# Side-chain swaps in a minibinder for a DeoR-like sensor domain

Target sequence: MTNSLSAFSLLEAREDCELCPVGGMYRRRTAAFVGPMAEDTLRALGIDTAFIGANGILDGDVSTSNMDEGRIQQLAFSKADSRYLIADSSKIGKRDFYTFCRLDSLDAVVCEPSIAAEDRAAIEEHTQIIC

Starting binder sequence: NSRVRRVFAAPTGKQQMAVALTPDGETAIVAFFISPEIAAILRRVFRNAPAEIERRGDDVVVTFRLTRADLEALRRAR

Co-folded model of the target and the binder:
């Protein structure tokens, strides 16, 4: 399940799975569906595992560029039993417009091993890093 | 009760993630459009799961067929 049109297209042609896009108001900039309809759909669901991305990780805060996307990410995490952040090193040391969670609420961050040692240590103060 | 029930993925800019379930709900098909470096990490974490890899420019689409046990391996990597 995803709220992304681009991500939905990665699986669209497959015949071995059931696709369930989370629809709502379309944000062209990120090719994602957001807003009350998307949020209501997520509220109705139990989530075992959530994989999310972010635009920034700084001082234990995880942030994104848009409040409506941040609300989707917050809601998915609040529903999930397990919470994983997928982020490349370019997101570390940055703060974007809207903070949607704390690193402490994550089960782990997946990031490449080439991150600076101080950045790794800063993340490890709050959560596990998988690299 | 070991079914993969619901997995959610949210996009971040150029990074894309999607999840679908097989009709029996035993397997999640999880696709990541990400750097080769992160794809290699995910392949190591999910080393027992079937994976398909497709290059897309400087990035890759990696697609895993994950059971509940494979998702639990991610927790144990903690």
């Amino acid at each position: 399940m995803t709220n992304s049109l681009s991500a939905f297209s990665l699986l669209e042609a497959r015949e071995d799975c059931e696709l369930c896009p989370v629809g709502g108001m379309y944000r062209r900039r990120t090719a994602a569906f957001v807003g009350p309809m998307a949020e209501d759909t997520l509220r109705a669901l139990g989530i075992d595992t959530a994989f999310i991305g972010a635009n920034g990780i700084l001082d234990g805060d995880v942030s994104t560029s848009n409040m409506d996307e941040g609300r989707i990410q917050q809601l998915a995490f609040s529903k999930a039993d397990s919470r994983y952040l997928i982020a490349d090193s370019s997101k570390i040391g940055k703060r974007d417009f809207y903070t949607f969670c704390r690193l402490d609420s994550l089960d782990a961050v997946v990031c490449e091993p080439s991150i600076a040692a101080e950045d790794r240590a800063a993340i490890e103060e709050h959560t596990q890093i998988i690299c | 009760n070991s079914r993969v029930r619901r997995v959610f993925a949210a996009p971040t800019g150029k990074q894309q993630m999607a999840v679908a379930l097989t009709p029996d709900g035993e397997t999640a098909i999880v696709a990541f459009f990400i750097s080769p470096e992160i794809a290699a990490i995910l392949r190591r974490v999910f080393r027992n799961a079937p994976a398909e890899i497709e290059r897309r420019g400087d990035d890759v689409v990696v697609t895993f067929r994950l059971t509940r046990a494979d998702l639990e391996a991610l927790r144990r990597a903690r």

The target was a *Collinsella* protein containing a DeoR-like transcriptional repressor C-terminal sensor domain. Strand 1 of the 78-residue binder paired with the backbone of target T49 and F51, and strands 1 and 2 both hydrogen-bonded to target M1. Binder strand 3 covered target L10 and L11, helix 1 lay against target E112 and I130, and helix 2 met target F51 and Y84.

All structures and binding effects here were predicted by a model, not measured. Each step altered the best design so far, called the template. Residues belong to the binder unless marked as the target's.

## Step 1: R75L+A77G

When R75L+A77G was introduced, the predicted complex was weaker. L75 could not keep the arginine's hydrogen bond to target S82, and G77 let go of target Q128 and I130. Either loss could have been responsible.

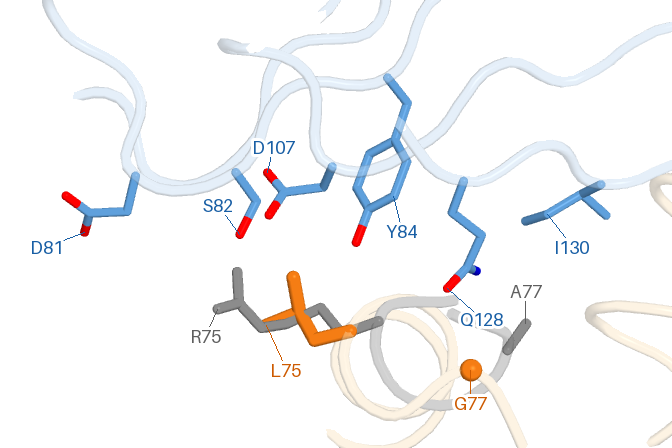
R75L+A77G near target S82, Q128 and I130, with old side chains gray, new ones orange and target residues blue. Throughout, dashed lines are the polar contacts of just the one model drawn; only those that persist from model to model count as bonds in the text.

## Step 2: F8V+T12S

The F8V+T12S variant showed essentially unchanged predicted binding. V8 kept the strand pairing and target L42 and I47, but no longer reached target V22, I72 or A76. S12 added hydrogen bonds to target N55 and T64, possibly compensating.

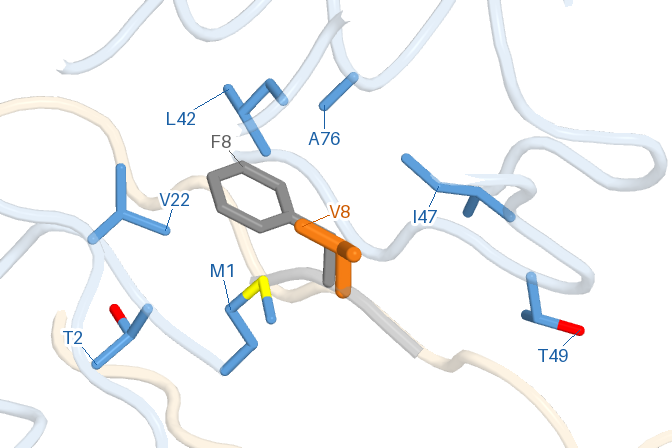
F8V among target V22, L42, I47 and A76.

## Step 3: V45L+R78H

Against the template, V45L+R78H likely tied on binding. Both new side chains reached target I130, and H78 hydrogen-bonded to target Q128. Losses elsewhere, including A77's contact with target I130, may have cancelled these gains.

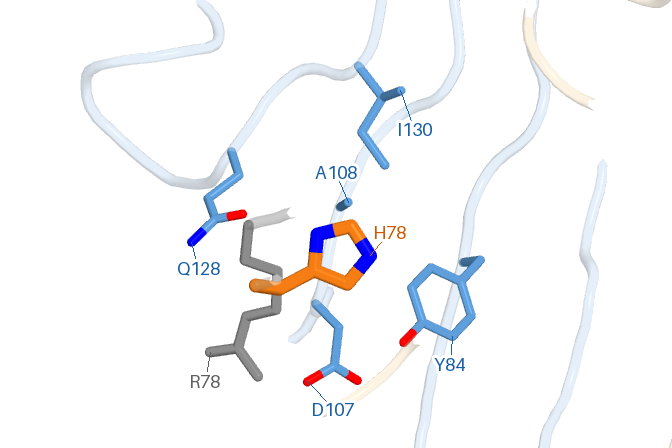
R78H beside target Q128 and I130.

## Step 4: V19S

With V19S, the complex was predicted to form far more readily. Valine had held target M1 through a backbone hydrogen bond, which serine kept while adding a side-chain bond to the same residue's backbone. A small hydroxyl probably suited this polar spot on strand 2 better than a branched hydrocarbon. V30 also gained contact with target F51, and the variant became the template.

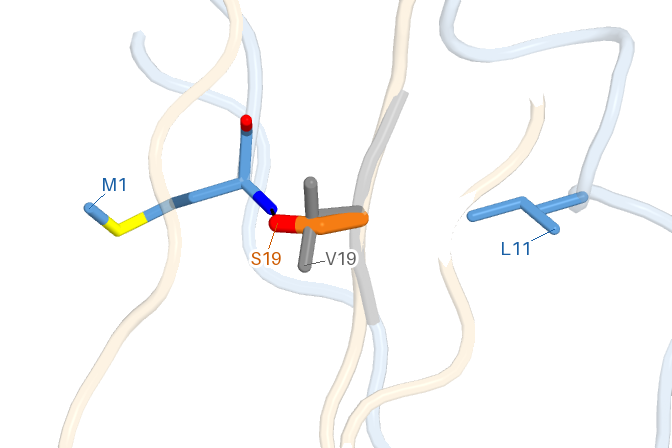
V19S beside target M1 and L11.

## Step 5: R65K

When R65K was introduced, the modelled complex was about as tight. Lysine preserved the positive charge, and with it both the salt bridge to target D16 and the nearby like charge of target R14.

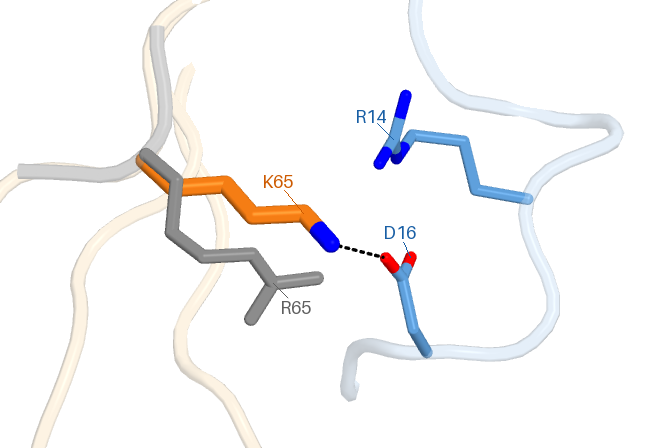
R65K near target R14 and D16.

## Step 6: F46H

The F46H variant showed greatly reduced predicted binding, and the binder could not be placed reliably. F46, in helix 1, had only grazed target F51, so its interface contacts did not explain the drop. The more polar histidine may have disturbed the binder's own core.

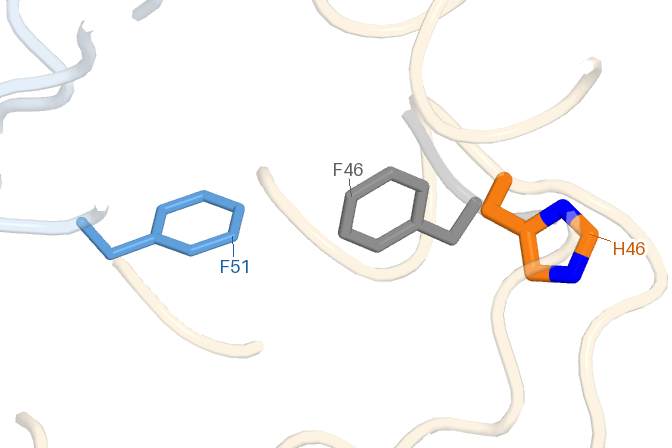
F46H near target F51.

## Step 7: S19I

Against the template, S19I likely lost heavily on binding. The backbone pairing with target M1 survived, but the hydroxyl's bond vanished, as did V30's contact with target F51. Isoleucine thus echoed valine, suggesting that branched hydrophobic residues fit poorly here.

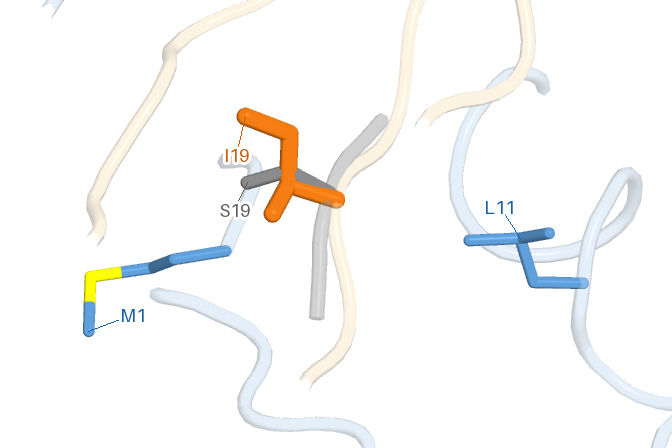
S19I beside target M1 and L11.

## Step 8: P23K

With P23K, the complex was expected to form about as readily. Lysine rested against target E18 much as the loop proline had, forming no salt bridge despite the opposite charges.

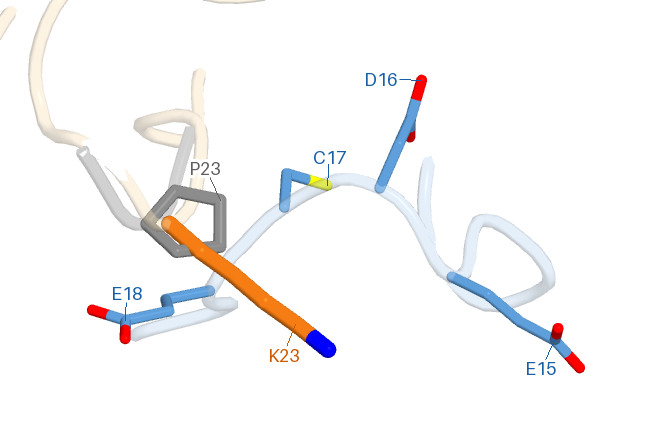
P23K beside target E15 through E18.

## Step 9: R6N

When R6N was introduced, predicted affinity hardly differed. Asparagine gave up contact with target M1 and L45 but kept the backbone pairing with target D48, perhaps this loop position's main contribution.

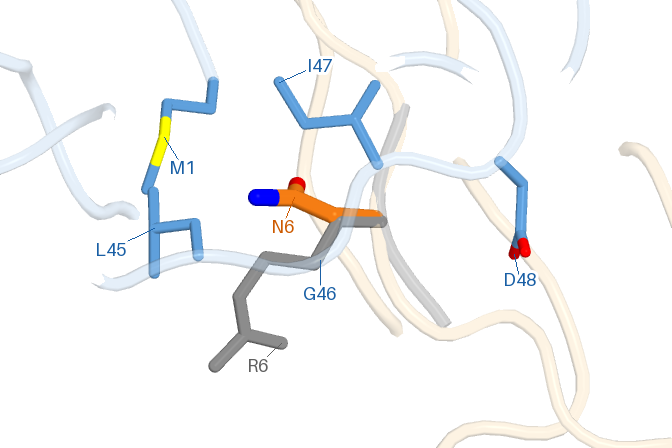
R6N near target M1, L45 and D48.

## Step 10: E52D

The E52D variant showed similar computed binding. The shorter acid on strand 4 lost its salt bridge to target R14, suggesting that this ion pair contributed little.

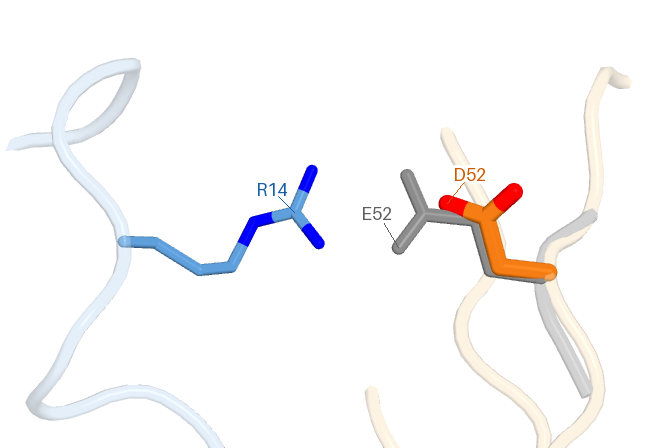
E52D near target R14.

## Step 11: M17A

Against the template, M17A likely tied on binding. Alanine retained the backbone hydrogen bond to target T2 but shed methionine's contacts with target F51, I52 and I86. The contacts did not reveal why this loss was tolerated.

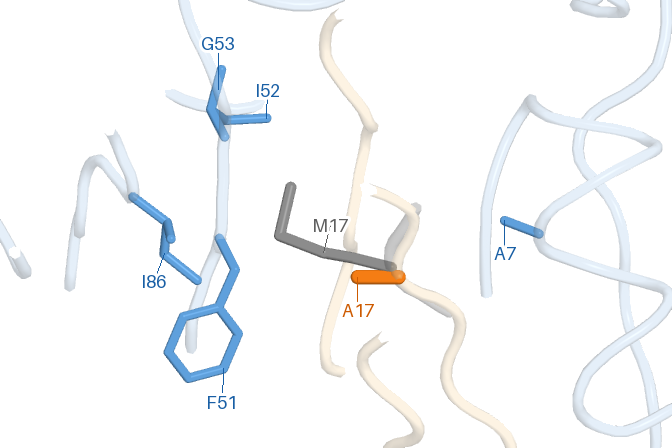
M17A near target F51, I52 and I86.

## Step 12: Q15N

With Q15N, the complex was predicted to form about as readily. The shorter loop amide mostly withdrew from target I86, an apparently dispensable contact, while E37 gained a hydrogen bond to target S114.

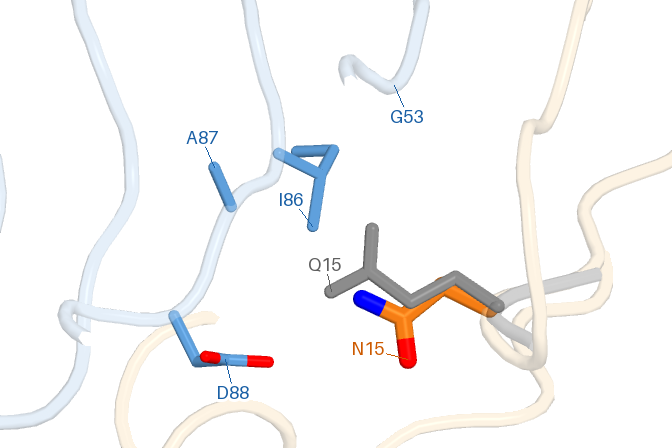
Q15N beside target I86.

## Step 13: R75M+A77V

When R75M+A77V was introduced, the modelled complex was weaker. M75 traded the hydrogen bond to target S82 for contact with target Y84 and D107. V77 stayed against target I130 and bonded through its backbone to target Q128. As in step 1, losing the arginine was a plausible cause, though it was never swapped alone.

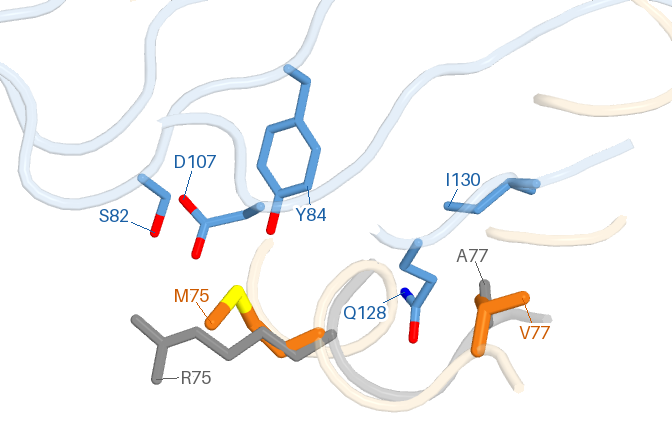
R75M+A77V near target S82, Y84, Q128 and I130.

## Step 14: L74F

The L74F variant showed roughly unchanged predicted binding. The larger ring kept target Y84 but exchanged target F51 for I130. R75 also lost its bond to target S82, so that bond was either inessential or offset by new contacts.

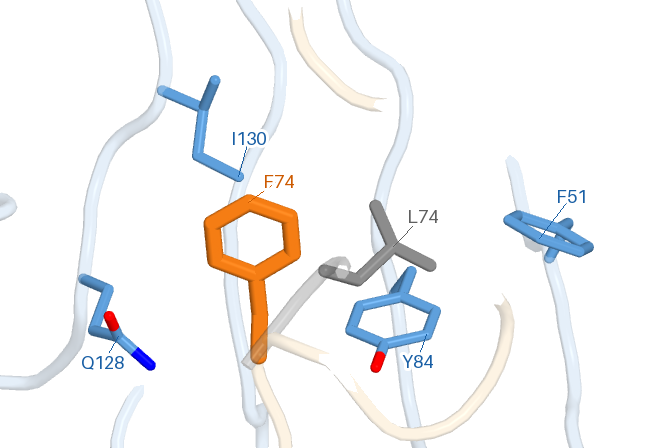
L74F among target F51, Y84 and I130.

## Step 15: V45A

Against the template, V45A likely tied on binding. Valine and alanine both only skimmed target I130, consistent with a peripheral role for this helix 1 position.

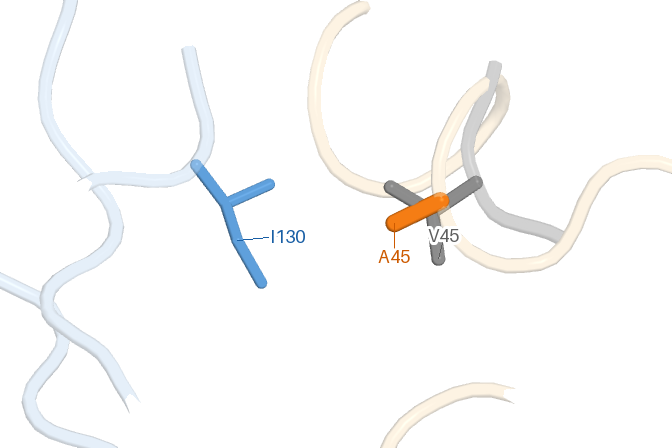
V45A near target I130.

## Step 16: V7L+F32I

With V7L+F32I, the complex was expected to form less readily. L7 lost the backbone bond to target M1 and most contact with target F51, while I32 lost the aromatic ring's hold on target F51 and I86. Poorer coverage of this hydrophobic patch probably mattered, but neither swap was isolated.

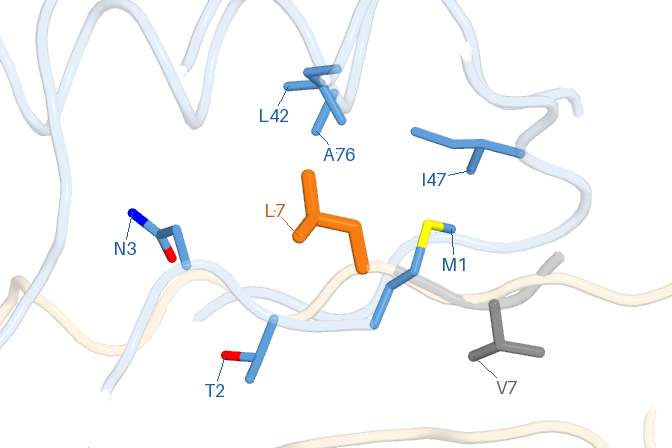
V7L near target M1, L42 and I47, with the old binder overlaid on the new pose.

## Step 17: P11G+I41V

When P11G+I41V was introduced, the predicted complex was tighter. G11 left target S4, and neighbouring T12 gained a hydrogen bond to the backbone of target A54. V41 touched target V110 instead of E112, and binder L42 joined it there. A more flexible loop, a better-seated helix 1 or both could have helped. This variant became the template.

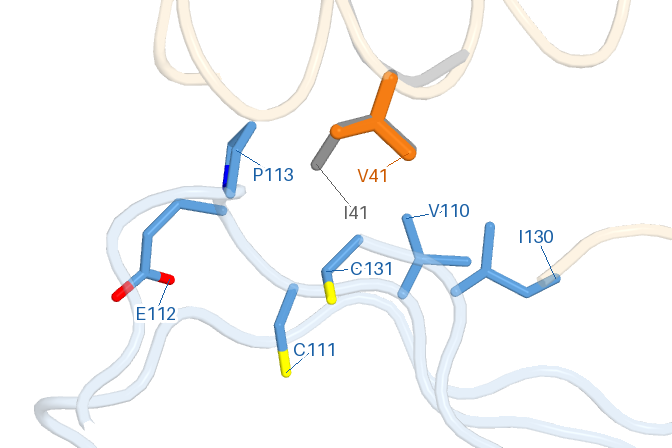
I41V among target V110, P113, I130 and C131.

## Step 18: Q16W

The Q16W variant showed reduced predicted binding. Tryptophan kept target S6 and A7 and also reached target L10, but hydrogen bonds from A9 to target T2 and from Q15 to target I86 disappeared. The bulky ring may have displaced its neighbours.

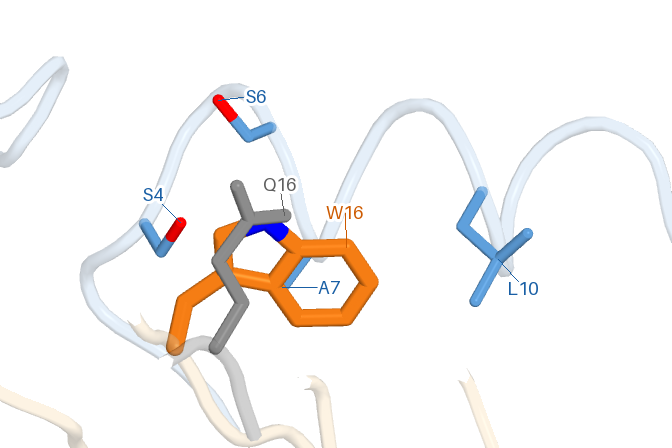
Q16W beside target S6, A7 and L10.

## The resulting design

The best design carried P11G+V19S+I41V and was predicted to bind far better than the start.

Final sequence: NSRVRRVFAAGTGKQQMASALTPDGETAIVAFFISPEIAAVLRRVFRNAPAEIERRGDDVVVTFRLTRADLEALRRAR

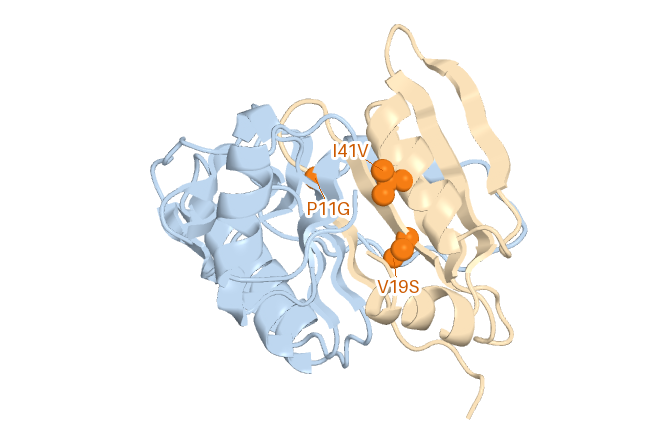
The final complex, with the target pale blue, the binder pale orange and the changed side chains as orange spheres.

## What this target wants from a binder

The predictions favored backbone pairing from binder positions 6 to 10 along target D48 to G53, with strands 1 and 2 both holding target M1. The clearest side-chain preference was a small hydrogen-bonding residue at position 19, where serine far outranked valine and isoleucine.

They also favored hydrophobic cover for target F51, including V7 and F32, and the retention of R75 and A77 near target S82 and I130. Glycine at 11 with a compact valine at 41 was preferred too. Each of these preferences rested on paired swaps.

The changes to avoid were branched hydrophobic residues at 19, histidine in place of F46 and tryptophan at 16. Positions 6, 15, 17, 23, 45, 52, 65 and 74 tolerated the swaps tried, and added contact alone did not reliably improve predicted binding.